Mutating a minibinder against a Ligilactobacillus sigma factor

The target was a sigma factor from Ligilactobacillus, possibly a single domain of it.

Target sequence: MENQDGFKELLANDTVIYAVLKKLHITKAHNDYDDLVSEGRLLYLKAYTTNQYTGKRRFNYFFTKIYWGLLDYLRKQQRNHDDHFNC

Starting binder sequence: MALERLASKFKRLFSGDPEKRAAVDSHAKSVRERAEEHGKNLSDEEVAEFLFLLALTGDPRFADYFRRIREKNGDKSVSQLHRTFLADPQ

All structures and effects on binding described here came from a predictive model, and none was measured at the bench.

Step 1. The mutations K40S, E49K and G74Q together were inferior by the score to the starting binder, which remained the template. In the template, loop residue K40 formed a salt bridge with target D14 and a hydrogen bond to the backbone of target L11. Binder E49 hydrogen bonded to target S38, while G74 had no consistent partner. The variant could not be placed reliably on the target. Removing those polar contacts was a plausible cause, but no single mutation could be blamed.

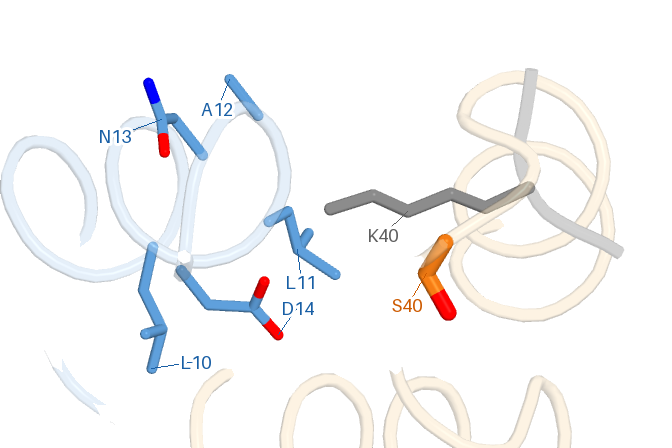
K40S beside target L11, A12 and D14, with the variant overlaid on the earlier pose, the old side chain in gray, the new one in orange and target residues in blue. Here and below, any dashes link polar atoms that lie close in one sampled model; some don't hold up in repeat predictions, and the text doesn't count them.

Step 2. Q80R, in helix 5, made the design less likely to bind, by the model. The glutamine had no stable contact with the target, and the arginine variant had no dependable placement, so the contacts did not explain the loss.

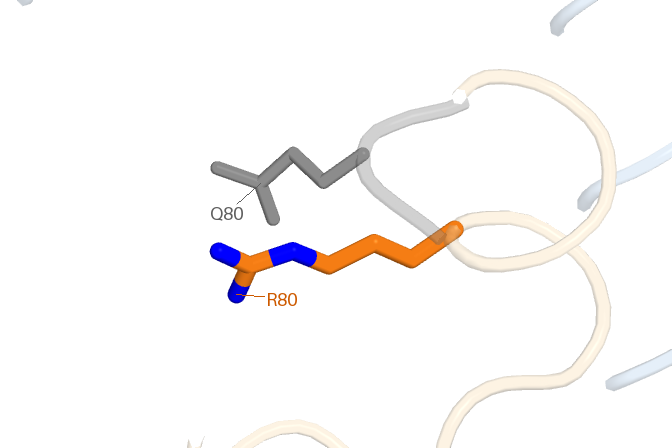
Q80R with the variant overlaid on the earlier pose and no target residue near enough to be drawn.

Step 3. L54W, in helix 3, was superior by the score and became the template. Both side chains lay against target F7, but with tryptophan present, binder H27 and L53 also met F7 and binder V31 reached target L11. The larger aromatic ring probably helped helices 2 and 3 close around this hydrophobic patch.

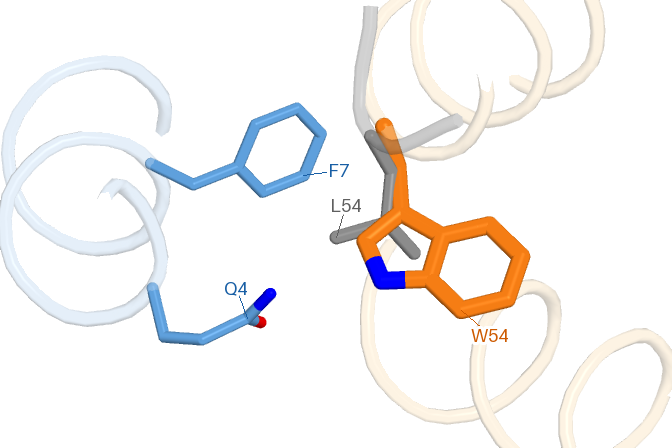
L54W with target Q4 and F7.

Step 4. H27I, in helix 2, was inferior by the score and was dropped. Histidine had rested against target F7, whereas isoleucine found no lasting partner. A new contact between binder W54 and target Q4 did not compensate. A flat ring may have reached the phenylalanine more easily than a branched aliphatic side chain could.

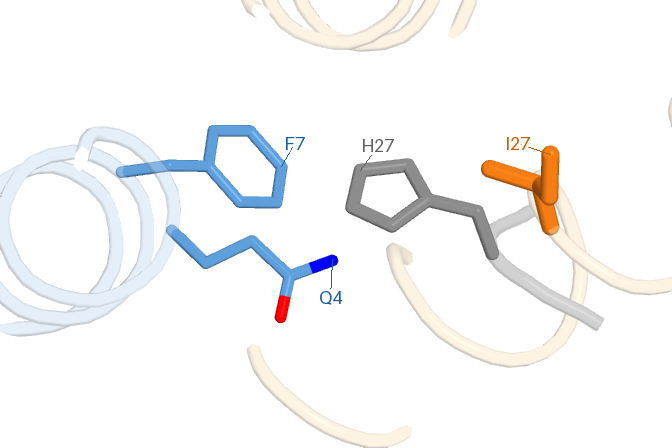
H27I with target Q4 and F7.

Step 5. With S79E, in helix 5, the model rated binding less likely, and the template was unchanged. Serine had sat against target D35 and hydrogen bonded to it. Glutamate only grazed target E39, Y73 and Q77, and binder R34 ended up near the similarly charged target K8. A longer, negative side chain was probably a poor match for the acidic surface around D35 and E39.

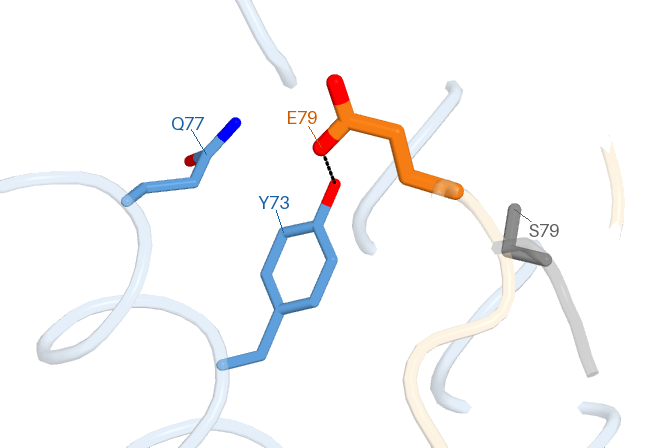
S79E with target Y73 and Q77, the old binder overlaid on the new pose.

Step 6. V78P, at the start of helix 5, was far superior by the score and was carried forward. Proline kept valine's contacts with target S38 and L42 but gave up the packing and backbone hydrogen bond with target E39. Its neighbors gained contacts: binder S77 met E39, binder D75 met target K76, and the backbone of binder S79 hydrogen bonded to target S38. Proline often suits the first turn of a helix, and its rigidity may have held this segment in a shape that fitted the target.

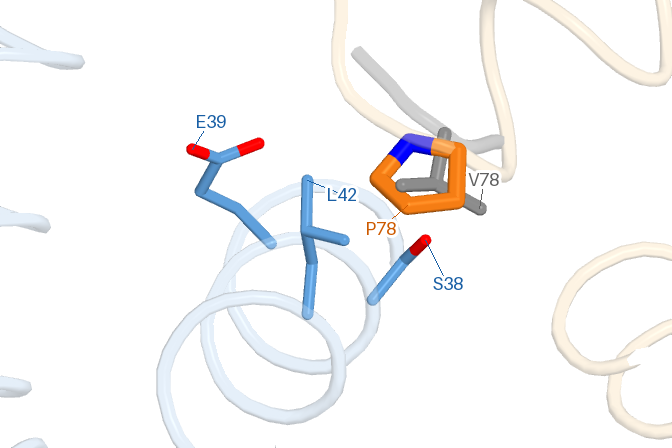
V78P with target S38, E39 and L42.

Step 7. Combining E49P, D75E and K76I left the design far less likely to bind, by the model, and the set was discarded. Binder positions 49 and 76 had only marginal contacts before and after. In the loop, E75 still lay against target K76 but lacked D75's backbone hydrogen bond to target Q77. The binder shifted, separating its V31 from target F7, its K40 from target D14 and its T57 from target N3. A proline in helix 3 could have distorted that helix, although its effect was not isolated.

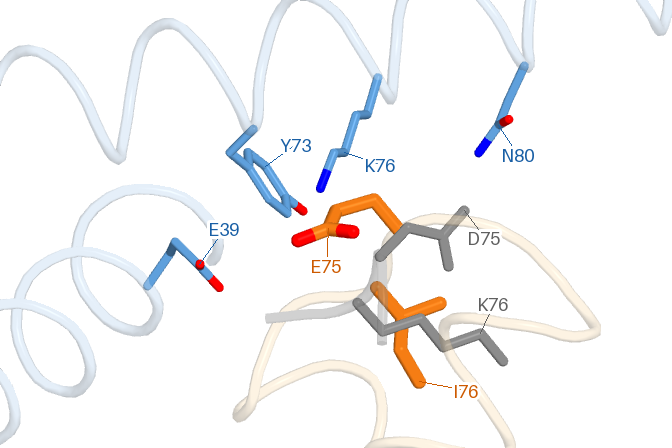
Binder mutations D75E and K76I with target E39, Y73, K76 and N80.

Step 8. T57V, in the loop after helix 3, was inferior by the score, so threonine stayed. Threonine had contacted target L45 and made a backbone hydrogen bond to target N3. Valine did neither and leaned on target L42 instead. Since the two side chains are close in size and the lost bond involved the backbone, a small change in loop position was a possible cause.

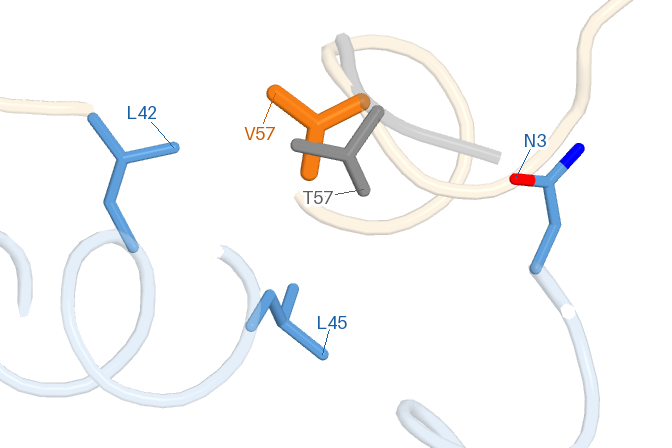
T57V with target N3, L42 and L45.

Step 9. Q80R, now made in the template carrying W54 and P78, was far inferior by the score and was not kept. Here glutamine lay against target D35 and hydrogen bonded to target Y73. Arginine traded the Y73 bond for salt bridges to target D32 and D35. Binder E49 also gained bonds to target S38 and R41, and binder L56 met target L42. However, binder V31, K40 and F50 lost their contacts with target F7, D14 and R41, respectively. The new charge pairs apparently came at the expense of the fit elsewhere.

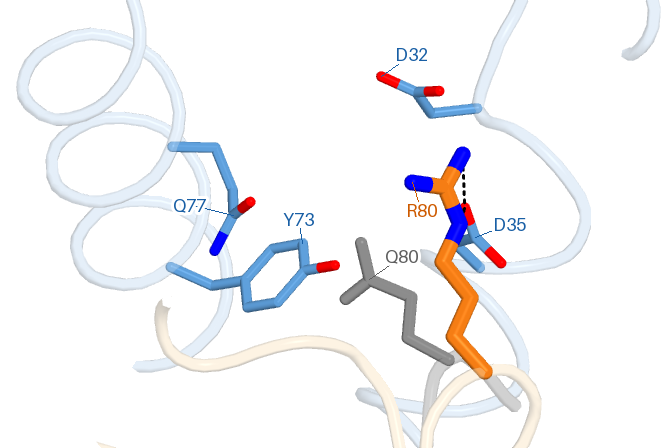
Q80R with target D32, D35, Y73 and Q77.

Step 10. E49D, D75K and R83K together made binding far less likely, by the model, and the template stood. D49 lost the faint contacts of E49, and K83 in helix 5 lost arginine's salt bridge to target D35. K75 paired with target D72 and touched target Y73, but it sat near the positive target K76 and lacked the backbone bond to target Q77. Nearby polar contacts rearranged, and binder K40 lost its salt bridge to target D14. Any of these changes could have contributed, including the seemingly conservative ones.

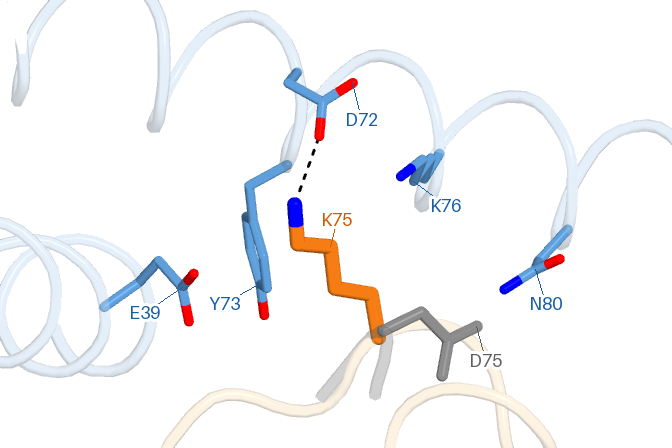
D75K with target D72, Y73 and K76.

Step 11. Q80H was far inferior by the score and was rejected. Histidine held neither of glutamine's partners, target D35 and Y73. New links from binder R70, G74 and S77 to target E39, Q77 and D35, respectively, did not rescue it. Together with step 9, this suggested that glutamine's reach and neutral amide suited the site, since both replacements lost the Y73 hydrogen bond.

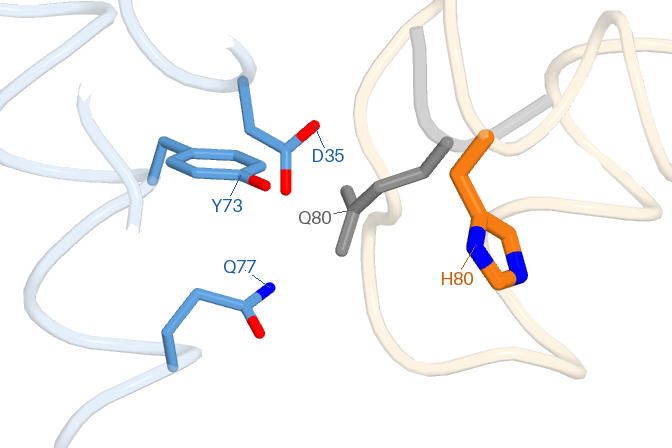
Q80H with target D35, Y73 and Q77.

Step 12. The model rated a variant with R34Y, K40R and L53A far less likely to bind, and it was set aside. In the template, R34 only brushed target K8 and L11, and K40 bonded to target L11 and D14. Binder L53 in helix 3 nestled among target F7, R41, L42 and L45. No trustworthy complex emerged for the variant. Alanine probably left a hollow where the leucine had been, but the other mutations may also have mattered.

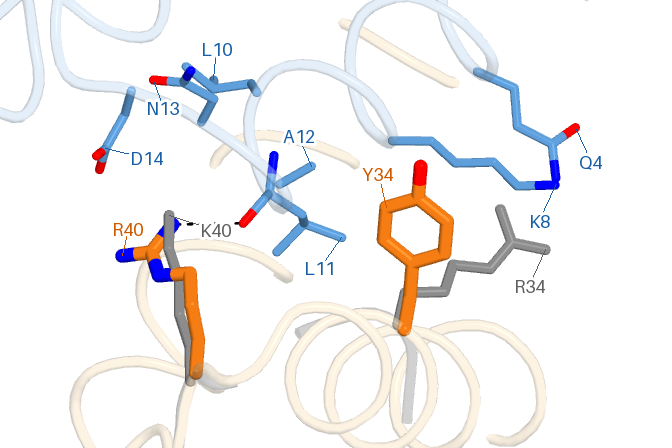
K40R and R34Y with target K8, L11, A12 and D14.

Step 13. F50A, T57S and R83T were far inferior by the score as a group, and none was retained. F50 in helix 3 had covered target F7, L10, L11 and R41, while T57 had met target N3 and L45, and R83 had paired with target D35. The variant's position on the target was too uncertain to read contacts from. Each mutation shortened an interface side chain, and losing the phenyl ring was a likely but unproven contributor.

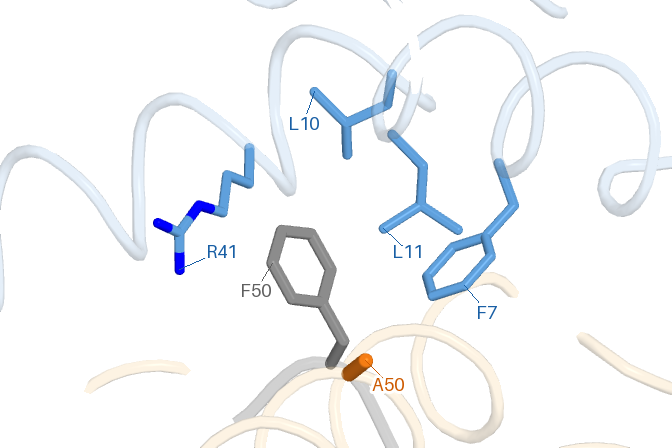
F50A with target F7, L10, L11 and R41, the variant overlaid on the earlier pose.

Step 14. R34T, F50Y and L56I together made the design more likely to bind, by the model, and all three entered the template. T34 in helix 2 settled against target K8 and L11, which arginine had only skimmed. Y50 preserved phenylalanine's contacts with target F7, L10, L11 and R41, and binder position 56 had no regular partner either way. Binder K40 gained a hydrogen bond to the backbone of target A12. Removing a positive charge near target K8 while keeping an aromatic ring at 50 may have helped, but the credit could not be divided.

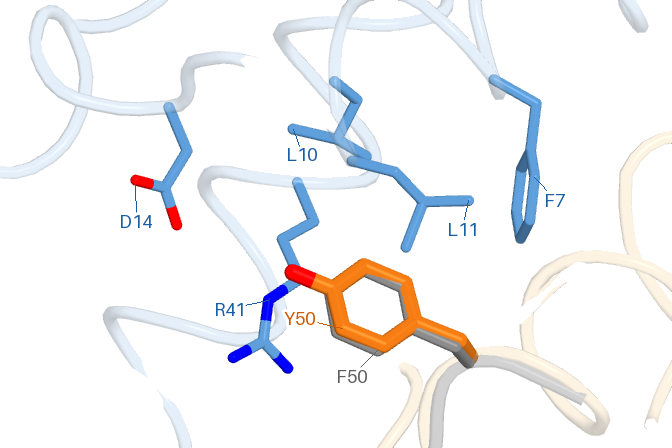
F50Y with target F7, L10, L11, D14 and R41.

Step 15. T57V, repeated in this template, was about level by the score and was not adopted. Threonine now contacted only target L45, while valine touched target L42 and made the backbone hydrogen bond to target N3. That bond therefore did not require threonine, and the cost seen in step 8 seemed to depend on the surrounding design.

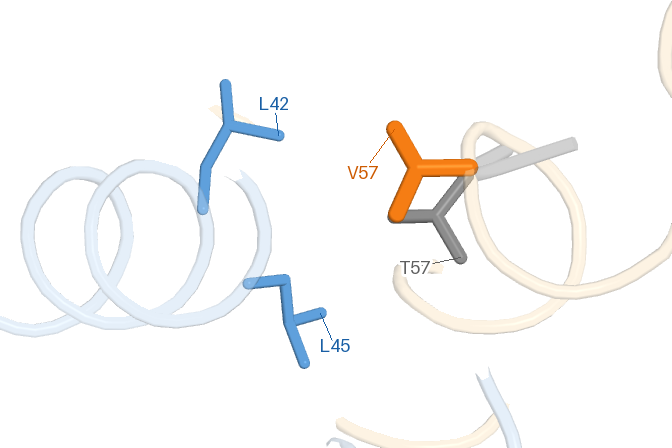
T57V with target L42 and L45.

Step 16. S79A left the design about as likely to bind, by the model, and serine stayed. Alanine kept the backbone hydrogen bond to target S38 and lost the one made by serine's side chain. The hydroxyl thus appeared dispensable. Given the result with glutamate in step 5, being small and uncharged probably mattered more here.

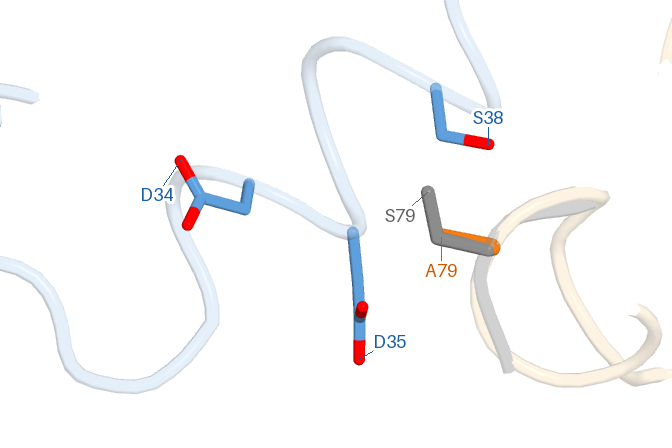
S79A with target D34, D35 and S38.

Step 17. The combination of V31E, H38M and L53V was far inferior by the score and was dropped. In helix 2, V31 had lain against target F7 and L11, and H38 against target A12. Binder L53 had spanned target F7, R41, L42 and L45. The model found no convincing arrangement for the variant. A charge in the hydrophobic patch and a shorter side chain at 53 were both reasonable suspects, though neither was tested alone.

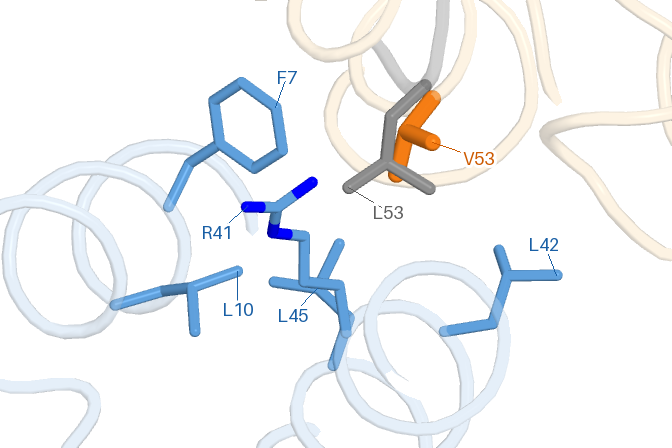
L53V with target F7, L10, R41, L42 and L45.

Step 18. D75Y, in the loop before helix 5, made binding less likely, by the model, and aspartate was retained. Tyrosine lay against target Y73 and K76 and hydrogen bonded to the latter, but the backbone bond to target Q77 disappeared. Binder R70 and G74 gained bonds to target E39 and N80, while binder K40, Y50 and S77 lost contacts with target A12, F7 and E39, respectively. The bulky ring may have improved its local fit while unsettling the wider interface.

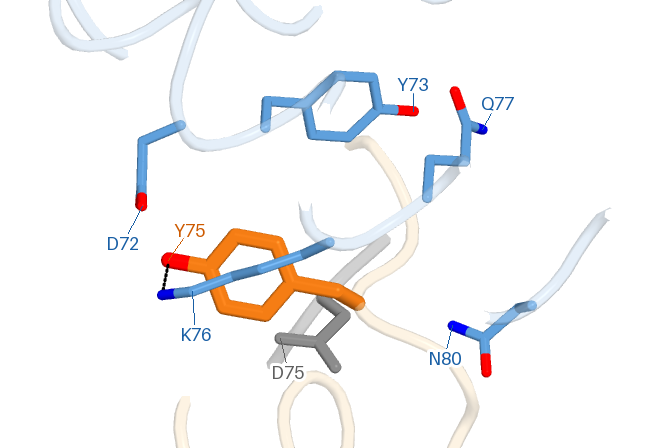
D75Y with target D72, Y73, K76, Q77 and N80.

The best design overall was the template from step 14, carrying R34T, F50Y, L54W, L56I and V78P. It was far superior to the starting binder by the score, and its interface was predicted with confidence.

Final binder sequence: MALERLASKFKRLFSGDPEKRAAVDSHAKSVRETAEEHGKNLSDEEVAEYLFLWAITGDPRFADYFRRIREKNGDKSPSQLHRTFLADPQ

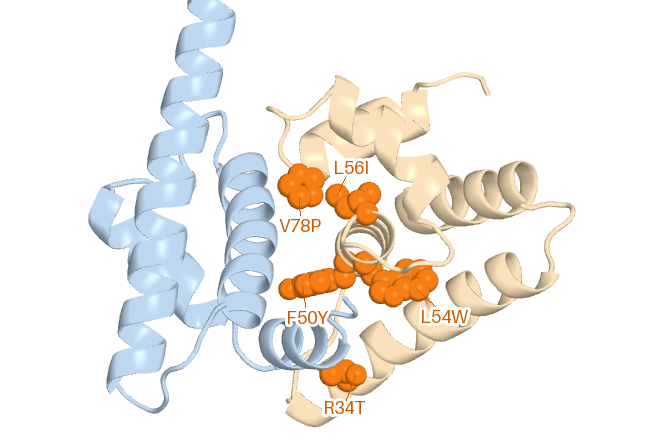
The whole final complex, with the target in pale blue, the binder in pale orange and side chains that differ from the start as orange spheres.

The predictions favored a binder that enclosed the target's hydrophobic patch at F7, L10 and L11. That meant aromatic rings at binder positions 50 and 54, histidine over isoleucine at 27, and probably valine at 31 and a full-length leucine at 53, which also reached target L42 and L45. At the rim, the preferred design had a compact, neutral T34 beside target K8, H38 against target A12, and K40 bonded to the target backbone. Among these positions, only 27 and 54 were tested singly.

Around target D35, S38 and E39, the predictions favored proline at binder position 78, a small uncharged residue at 79 and glutamine at 80 reaching target Y73. They also supported keeping D75 beside target K76 and Q77 and, less certainly, R83 paired with target D35. Valine offered no advantage over threonine at 57. The changes to avoid, by the model, were glutamate at 79, arginine or histidine at 80, tyrosine at 75, and combinations that shrank or charged the central hydrophobic residues or put proline into helix 3. New salt bridges and hydrogen bonds did not improve predicted binding when contacts with target F7 were lost along the way.